Mutating a minibinder against an archaeal DUF2283 protein

The target was a DUF2283 domain-containing protein from Archaea. Its binding site was a set of strands and neighboring loops, where aromatic and aliphatic side chains lay among acidic and other polar ones.

Target sequence: MKDFDFSYDKVNDDLFMYYPKSRSKGSVEIGNIILDYNAKKEIVAIQLLNASRLIKDMLVDEKIDMKLFLASLTACKVNIKTDNSLTTIRFYLTTASKEIMPVLSMPILMRSSPALACA

The starting design, a helical minibinder of 75 residues: SAEKAIMFILAYARRLSRQLNEPIAQLVSQYIDELTPEELEEMFQRLKEASEKGDAEEMRRIFMEYIERGKAQKQ

Here is the predicted structure of the unmutated complex.
Amino acid sequence: MKDFDFSYDKVNDDLFMYYPKSRSKGSVEIGNIILDYNAKKEIVAIQLLNASRLIKDMLVDEKIDMKLFLASLTACKVNIKTDNSLTTIRFYLTTASKEIMPVLSMPILMRSSPALACA
Amino acid sequence: SAEKAIMFILAYARRLSRQLNEPIAQLVSQYIDELTPEELEEMFQRLKEASEKGDAEEMRRIFMEYIERGKAQKQ
Repeated sequence: MKDFDFSYDKVNDDLFMYYPKSRSKGSVEIGNIILDYNAKKEIVAIQLLNASRLIKDMLVDEKIDMKLFLASLTACKVNIKTDNSLTTIRFYLTTASKEIMPVLSMPILMRSSPALACA
Repeated sequence: SAEKAIMFILAYARRLSRQLNEPIAQLVSQYIDELTPEELEEMFQRLKEASEKGDAEEMRRIFMEYIERGKAQKQ
């Protein structure tokens, strides 16, 4: 589990989470999710477009003003696990009063590029 | 730092490319390594300010300005 820096752009509803001191060598887009990879094929940044809706959909039963929650973030931790068939990203998003733990799973793209297969 | 600036510039470019259905991220990626660290920091700050205003056309103008700078420096 790693501490990610973050920036939430509330006007555009864009949550960008990134690991400090990393250099992106490429990215992939899966719907409203953009993943950046370094030279070792590790995920070093995660960008969520339409972030409030996307995160709320990951949390089926939560009644949260998600834009206000994201604008109030104080910490972001990310746990990324990739196996033969799935990449699972567990977010730990914390404000002064609350923490939520949305989970995102996506299949590994089986292309000639190993970007998603290495983690 | 210049590396942080590059990550944010690329993130802004990808979002704007989707918003406008234009290949801005592809163009930026082609020329971003031609920019100096000072130019990258300047570009990042200008894009951040425009993004906070929701001004997609200003962001587009900023990207095109620095793409043209990168093209000129590559020659």

Every structure and outcome below reflects how a prediction model saw the interface, and none was measured at the bench. Each design was made from the best one so far, the incumbent, and compared with it.

1. I6Q replaced an isoleucine in the binder's first helix that only grazed target Arg23. Predicted affinity was about the same, and the starting design stayed. The glutamine hydrogen-bonded to the backbone of target Ser24, but binder Ser51 lost its backbone bond to target Asn12, perhaps offsetting the gain.

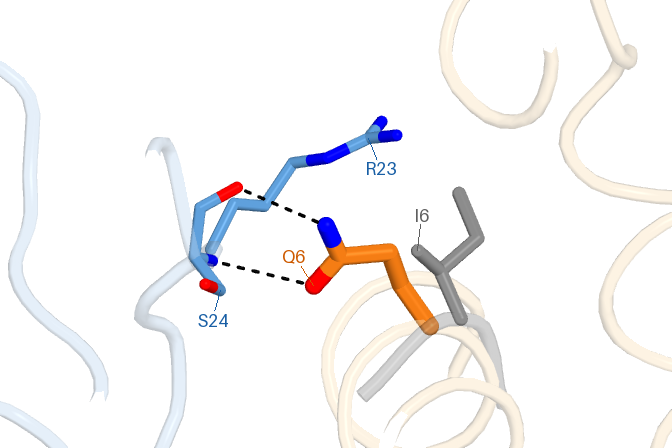
I6Q beside target Arg23 and Ser24, with the old side chain in gray, the new one in orange and target residues in blue. These views use one predicted model apiece and draw its polar contacts as dashes; the text follows the consensus of the predictions, so the two can differ.

2. F8L changed a first-helix phenylalanine that rested against target Ser7, Phe16 and Tyr18. The mutation was expected to hurt and was dropped. Leucine kept the aromatic neighbors but no longer reached Ser7, and it may have fitted this patch less well than a flat ring.

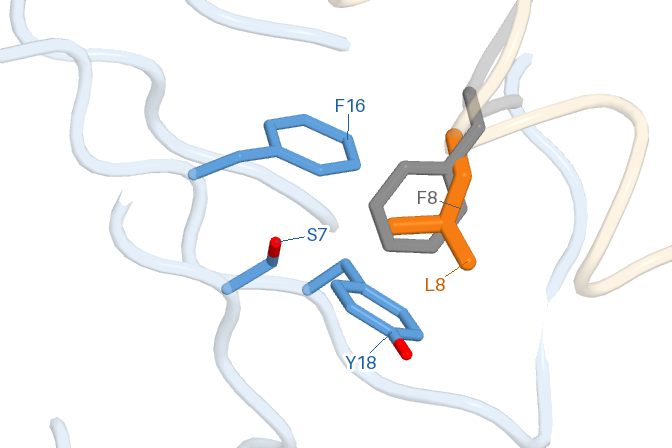
F8L with target Ser7, Phe16 and Tyr18.

3. A11F/R14K altered the middle of the first helix. Ala11 sat against target Phe16 and made a backbone hydrogen bond to Gln47, while Arg14 touched target Ser27 and Ile34 and paired with Asp36. Predicted affinity was far lower, and the binder could not be placed reliably. A bulky ring may not have fitted in alanine's space, though neither mutation was tested alone.

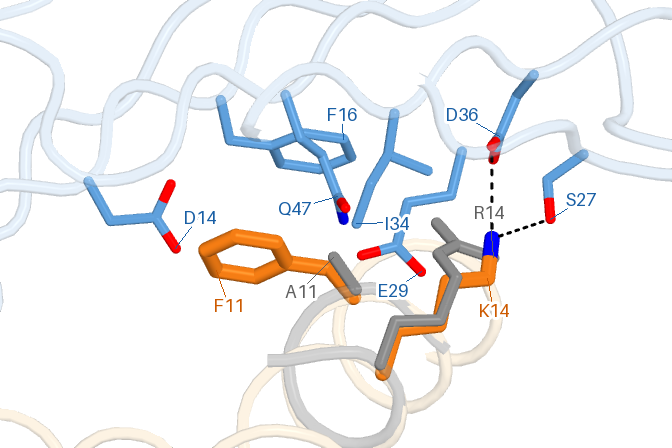
A11F/R14K amid target residues including Phe16, Ile34, Asp36 and Gln47.

4. S29R lengthened a second-helix serine that had no lasting contact with the target. It was computed to be favorable and became the incumbent. Arginine formed a salt bridge with target Asp36, hydrogen-bonded to Ser24 and lay against Gly26. Its reach and positive charge probably drew the second helix further into the interface.

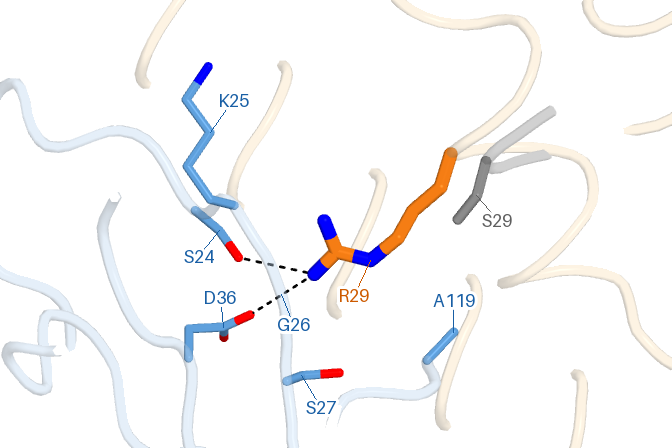
S29R near target Ser24, Gly26 and Asp36.

5. F8H exchanged the phenylalanine lying on target Ser7, Phe16 and Tyr18 for histidine. Predicted affinity was higher, and the mutation was carried forward. Histidine both touched and hydrogen-bonded to target Tyr18, which binder Met7 now reached too. A polar ring likely suited the tyrosine in a way that phenylalanine and leucine could not.

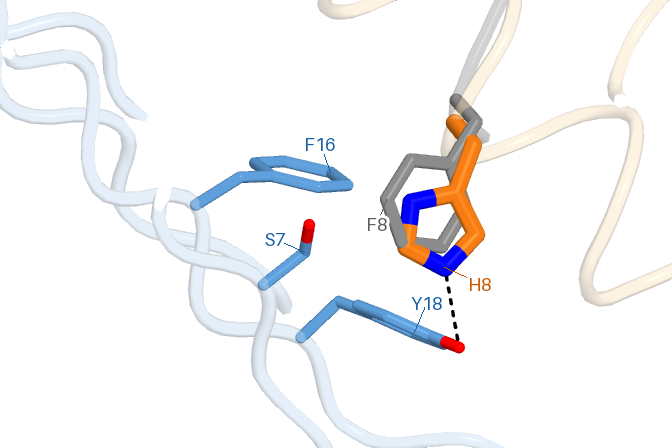
F8H with target Ser7, Phe16 and Tyr18.

6. K4F/R18F changed both ends of the first helix. Lys4 paired with target Asp5 and touched Tyr18. Arg18 formed a salt bridge with target Glu29, hydrogen-bonded to Asn32 and the Gly31 backbone, and leaned on Leu49. The pair was expected to hurt badly. Binder Phe4 hardly reached Tyr18 and binder Phe18 kept only Leu49, so the missing polar contacts were the likely cost.

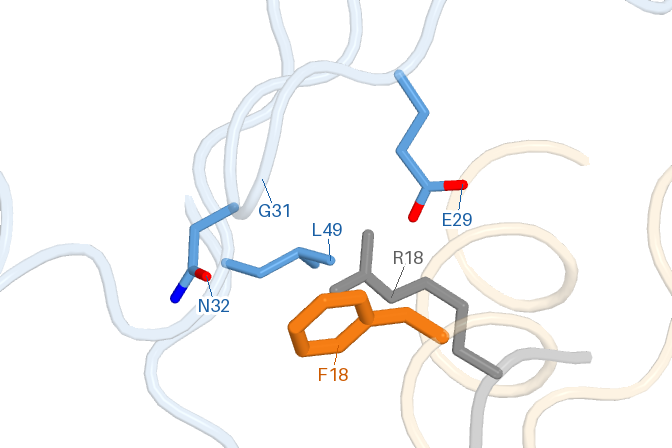
R18F with target Glu29, Gly31, Asn32 and Leu49.

7. L10Y/G70A changed residues in the first and fourth helices, neither in steady contact with the target. The combination was expected to help and became the incumbent. The tyrosine settled against target Ser24, and binder Met7 gained contact with target Asp36. The alanine stayed out of the interface but may have stabilized its helix, so either mutation could have contributed.

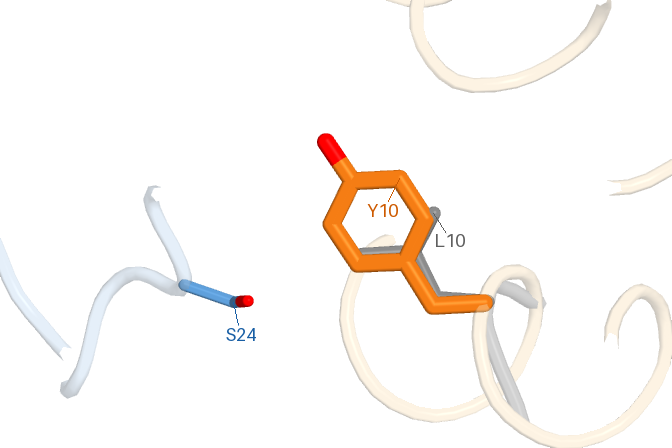
L10Y beside target Ser24.

8. R14V shortened the arginine that now touched target Ile34, paired with Asp36 and hydrogen-bonded to Gln47. Predicted affinity was essentially unchanged, and the incumbent stood. Valine kept only the Ile34 contact, suggesting that the polar bonds were dispensable, possibly because binder Arg29 also engaged Asp36.

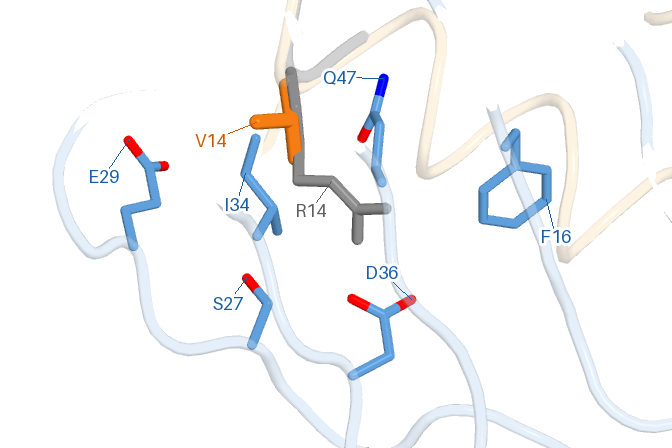
R14V among target residues including Ile34, Asp36 and Gln47.

9. S51A removed the hydroxyl from a third-helix serine that hydrogen-bonded to target Asp9 and Asn12. It was computed to be strongly unfavorable. Alanine merely brushed Asp9, and the bonds were gone. The small hydroxyl apparently tied the third helix to this edge of the site.

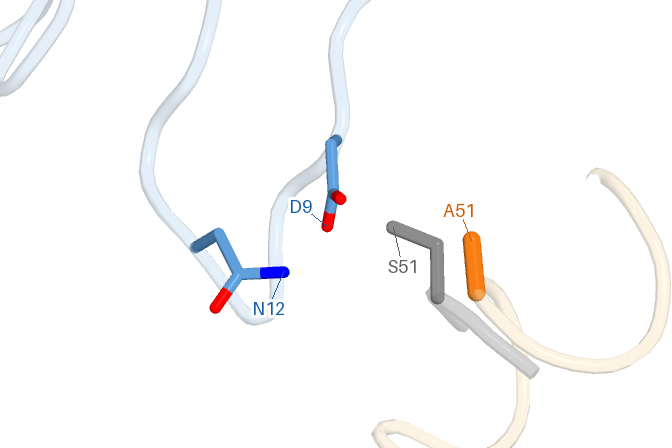
S51A with target Asp9 and Asn12.

10. H8E/R29D put acids in place of the histidine bonded to target Tyr18 and the arginine spanning target Ser24, Gly26 and Asp36. Predicted affinity was much lower. The glutamate still hydrogen-bonded to Tyr18 and added target Ser7, whereas the aspartate made no stable contact. Losing the salt bridge and putting a like charge near Asp36 was a plausible cause, although the effects were not separated.

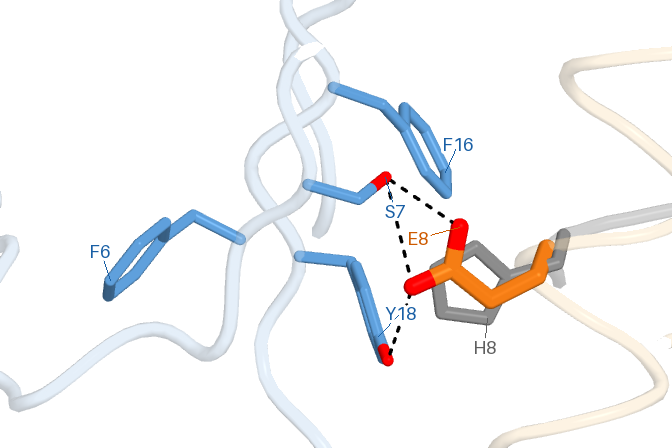
H8E with target Phe6, Ser7, Phe16 and Tyr18.

11. R29S restored the original serine where arginine had met target Ser24, Gly26 and Asp36. The reversal was expected to hurt. Serine only skimmed target Ala119, and binder Tyr10 came away from Ser24. This supported the view that arginine's reach and charge still mattered in the newer incumbent.

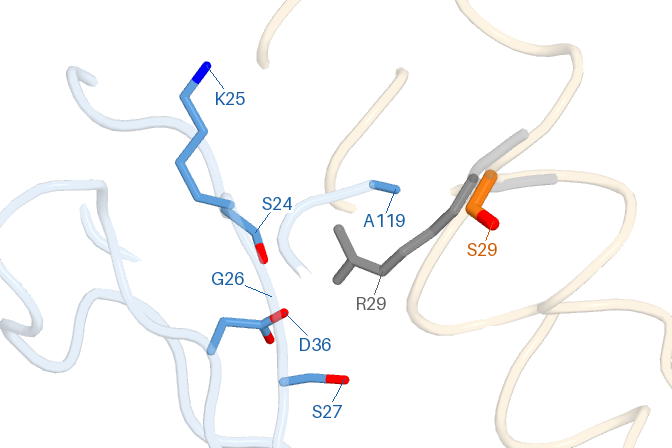
R29S near target Ser24, Gly26, Asp36 and Ala119.

12. G54P replaced a binder loop glycine that lightly touched target Val11. It was computed to be highly unfavorable. Proline had no steady contact, and binder Arg15 lost its salt bridges to target Asp9 and Asp14. The rigid residue may have reshaped the loop and disturbed the interface next to it.

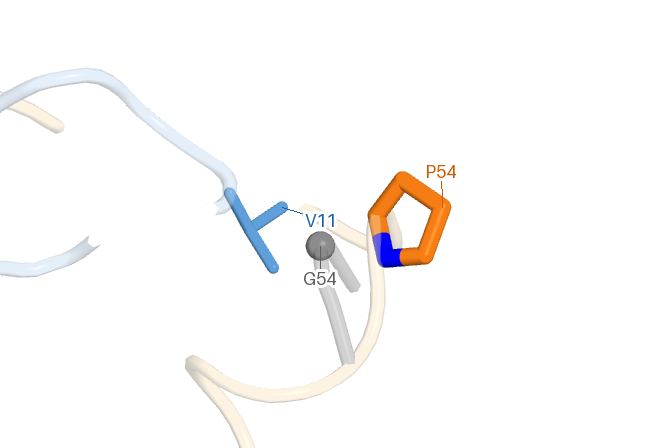
G54P beside target Val11.

13. R18E reversed the charge of the arginine that engaged target Glu29, Gly31, Asn32 and Leu49. Predicted affinity was far lower, and no dependable binding arrangement emerged. Glutamate would presumably repel Glu29, and it could not donate arginine's hydrogen bonds to the target loop.

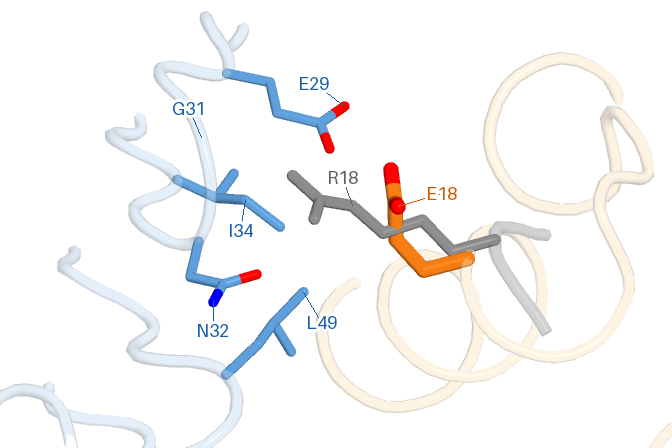
R18E with target Glu29, Gly31, Asn32, Ile34 and Leu49.

14. K4L/R15Q removed positive charges from the first helix. Lys4 rested on target Tyr18, while Arg15 formed salt bridges with target Asp9 and Asp14, hydrogen-bonded to Asn12 and touched Leu49. The pair was expected to hurt greatly. Leucine still met Tyr18, but glutamine kept only the packing, and binder Ser51 lost its bonds to Asn12. The likeliest explanation was the unraveling of this shared polar network.

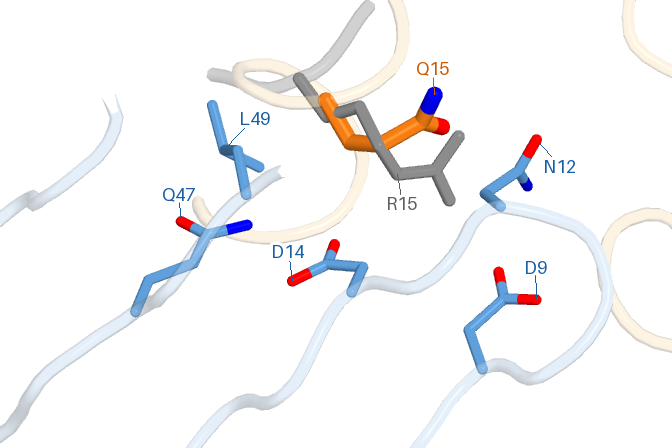
R15Q with target Asp9, Asn12, Asp14, Gln47 and Leu49.

15. K4R swapped the lysine on target Tyr18 for another basic residue. It was computed to be neutral and was not kept. Arginine paired with target Asp5 and touched Pro20 instead, apparently an even trade.

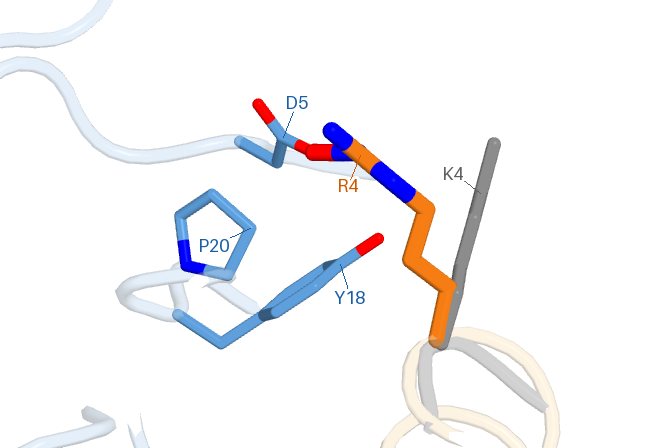
K4R with target Asp5, Tyr18 and Pro20.

16. R14H put histidine in place of the arginine contacting target Ile34, Asp36 and Gln47. Predicted affinity hardly moved, so the incumbent remained. Like valine, histidine held on to Ile34 alone, again suggesting that modest packing sufficed here.

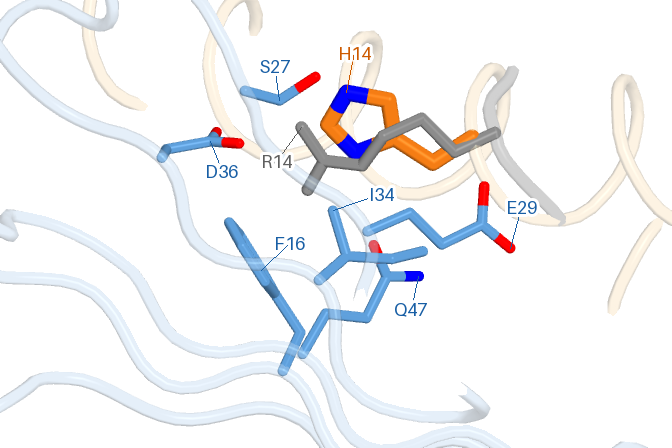
R14H among target residues including Ile34, Asp36 and Gln47.

17. N21G/L40A trimmed a loop asparagine and a third-helix leucine, neither of which had a regular target partner. The pair was expected to make little difference and was set aside. The replacements also stayed off the target, which probably explained the tolerance.

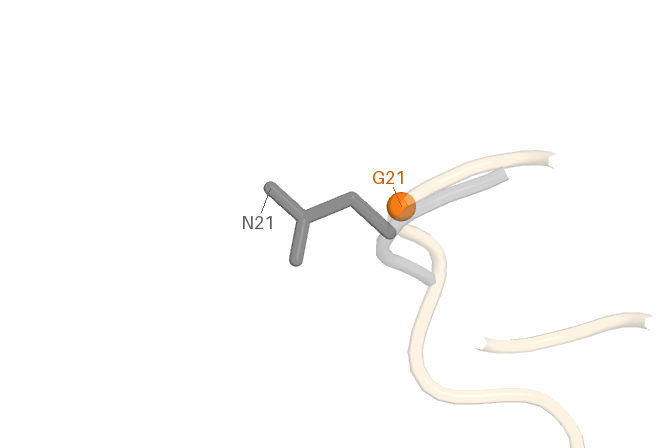
N21G, with no target residue close enough to draw.

18. R15H/E52W changed the arginine held by target Asp9, Asn12, Asp14 and Leu49, along with a third-helix glutamate that grazed target Asp9 and Val11. The design was computed to be very unfavorable. Histidine kept the packing and bonded to the Asn12 backbone but formed no salt bridges, while tryptophan scarcely met Val11. As in designs 12 and 14, the drop accompanied the loss of binder Arg15's salt bridges, which hinted at their importance without isolating it.

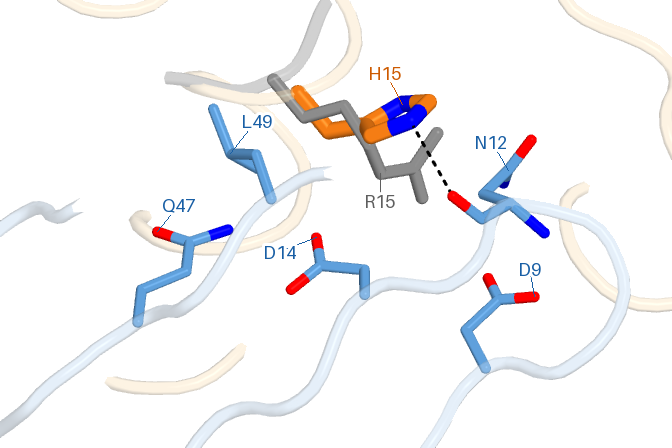
R15H with target Asp9, Asn12, Asp14, Gln47 and Leu49.

19. Y10F/R29Y altered the tyrosine lying on target Ser24 and the arginine reaching target Ser24, Gly26 and Asp36. Predicted affinity was lower. Phenylalanine still touched Ser24, and the new tyrosine kept the Ser24 hydrogen bond and the Gly26 contact. The lost salt bridge to Asp36 was a likely cause, though Y10F may have contributed.

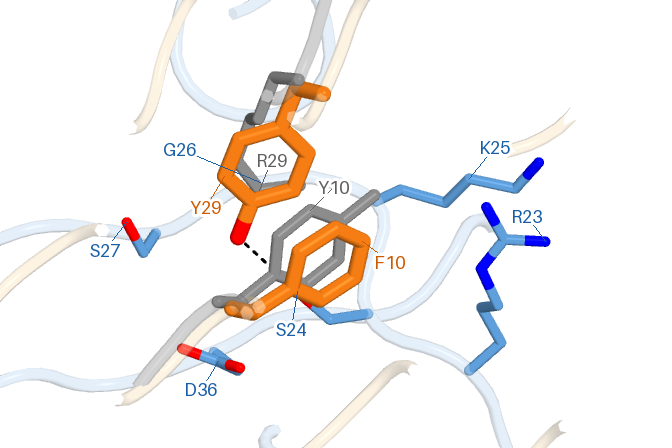
Y10F/R29Y near target Arg23, Ser24, Gly26 and Asp36.

The best overall was design 7, which carried F8H/L10Y/S29R/G70A. Its predicted affinity was far higher than that of the start, and its interface was modelled with confidence.

Final sequence: SAEKAIMHIYAYARRLSRQLNEPIAQLVRQYIDELTPEELEEMFQRLKEASEKGDAEEMRRIFMEYIERAKAQKQ

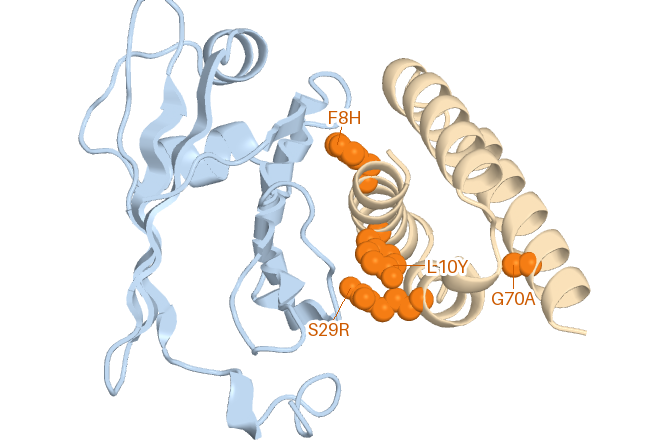
The final complex, with the target in pale blue, the binder in pale orange and side chains that differ from the start as orange spheres.

Against this target, the predictions favored long, positively charged side chains aimed at its acids. Binder Arg18 met target Glu29 and the adjoining loop, binder Arg29 met target Asp36, and binder Arg15, which was only mutated alongside other residues, met target Asp9 and Asp14. They also favored a serine hydroxyl at binder position 51 for target Asp9 and Asn12, and a hydrogen-bonding ring at binder position 8 for target Tyr18. Binder Met7 and Ala11 covered target Phe16, and position 11 probably needed to stay small. Binder Tyr10 added packing on target Ser24, although its benefit was never separated from that of G70A.

There was room for variation at binder positions 4, 6, 14, 21 and 40. The predictions argued against acidic or uncharged replacements at binder positions 15, 18 and 29, against removing the hydroxyl at 51, and against proline in the loop at 54.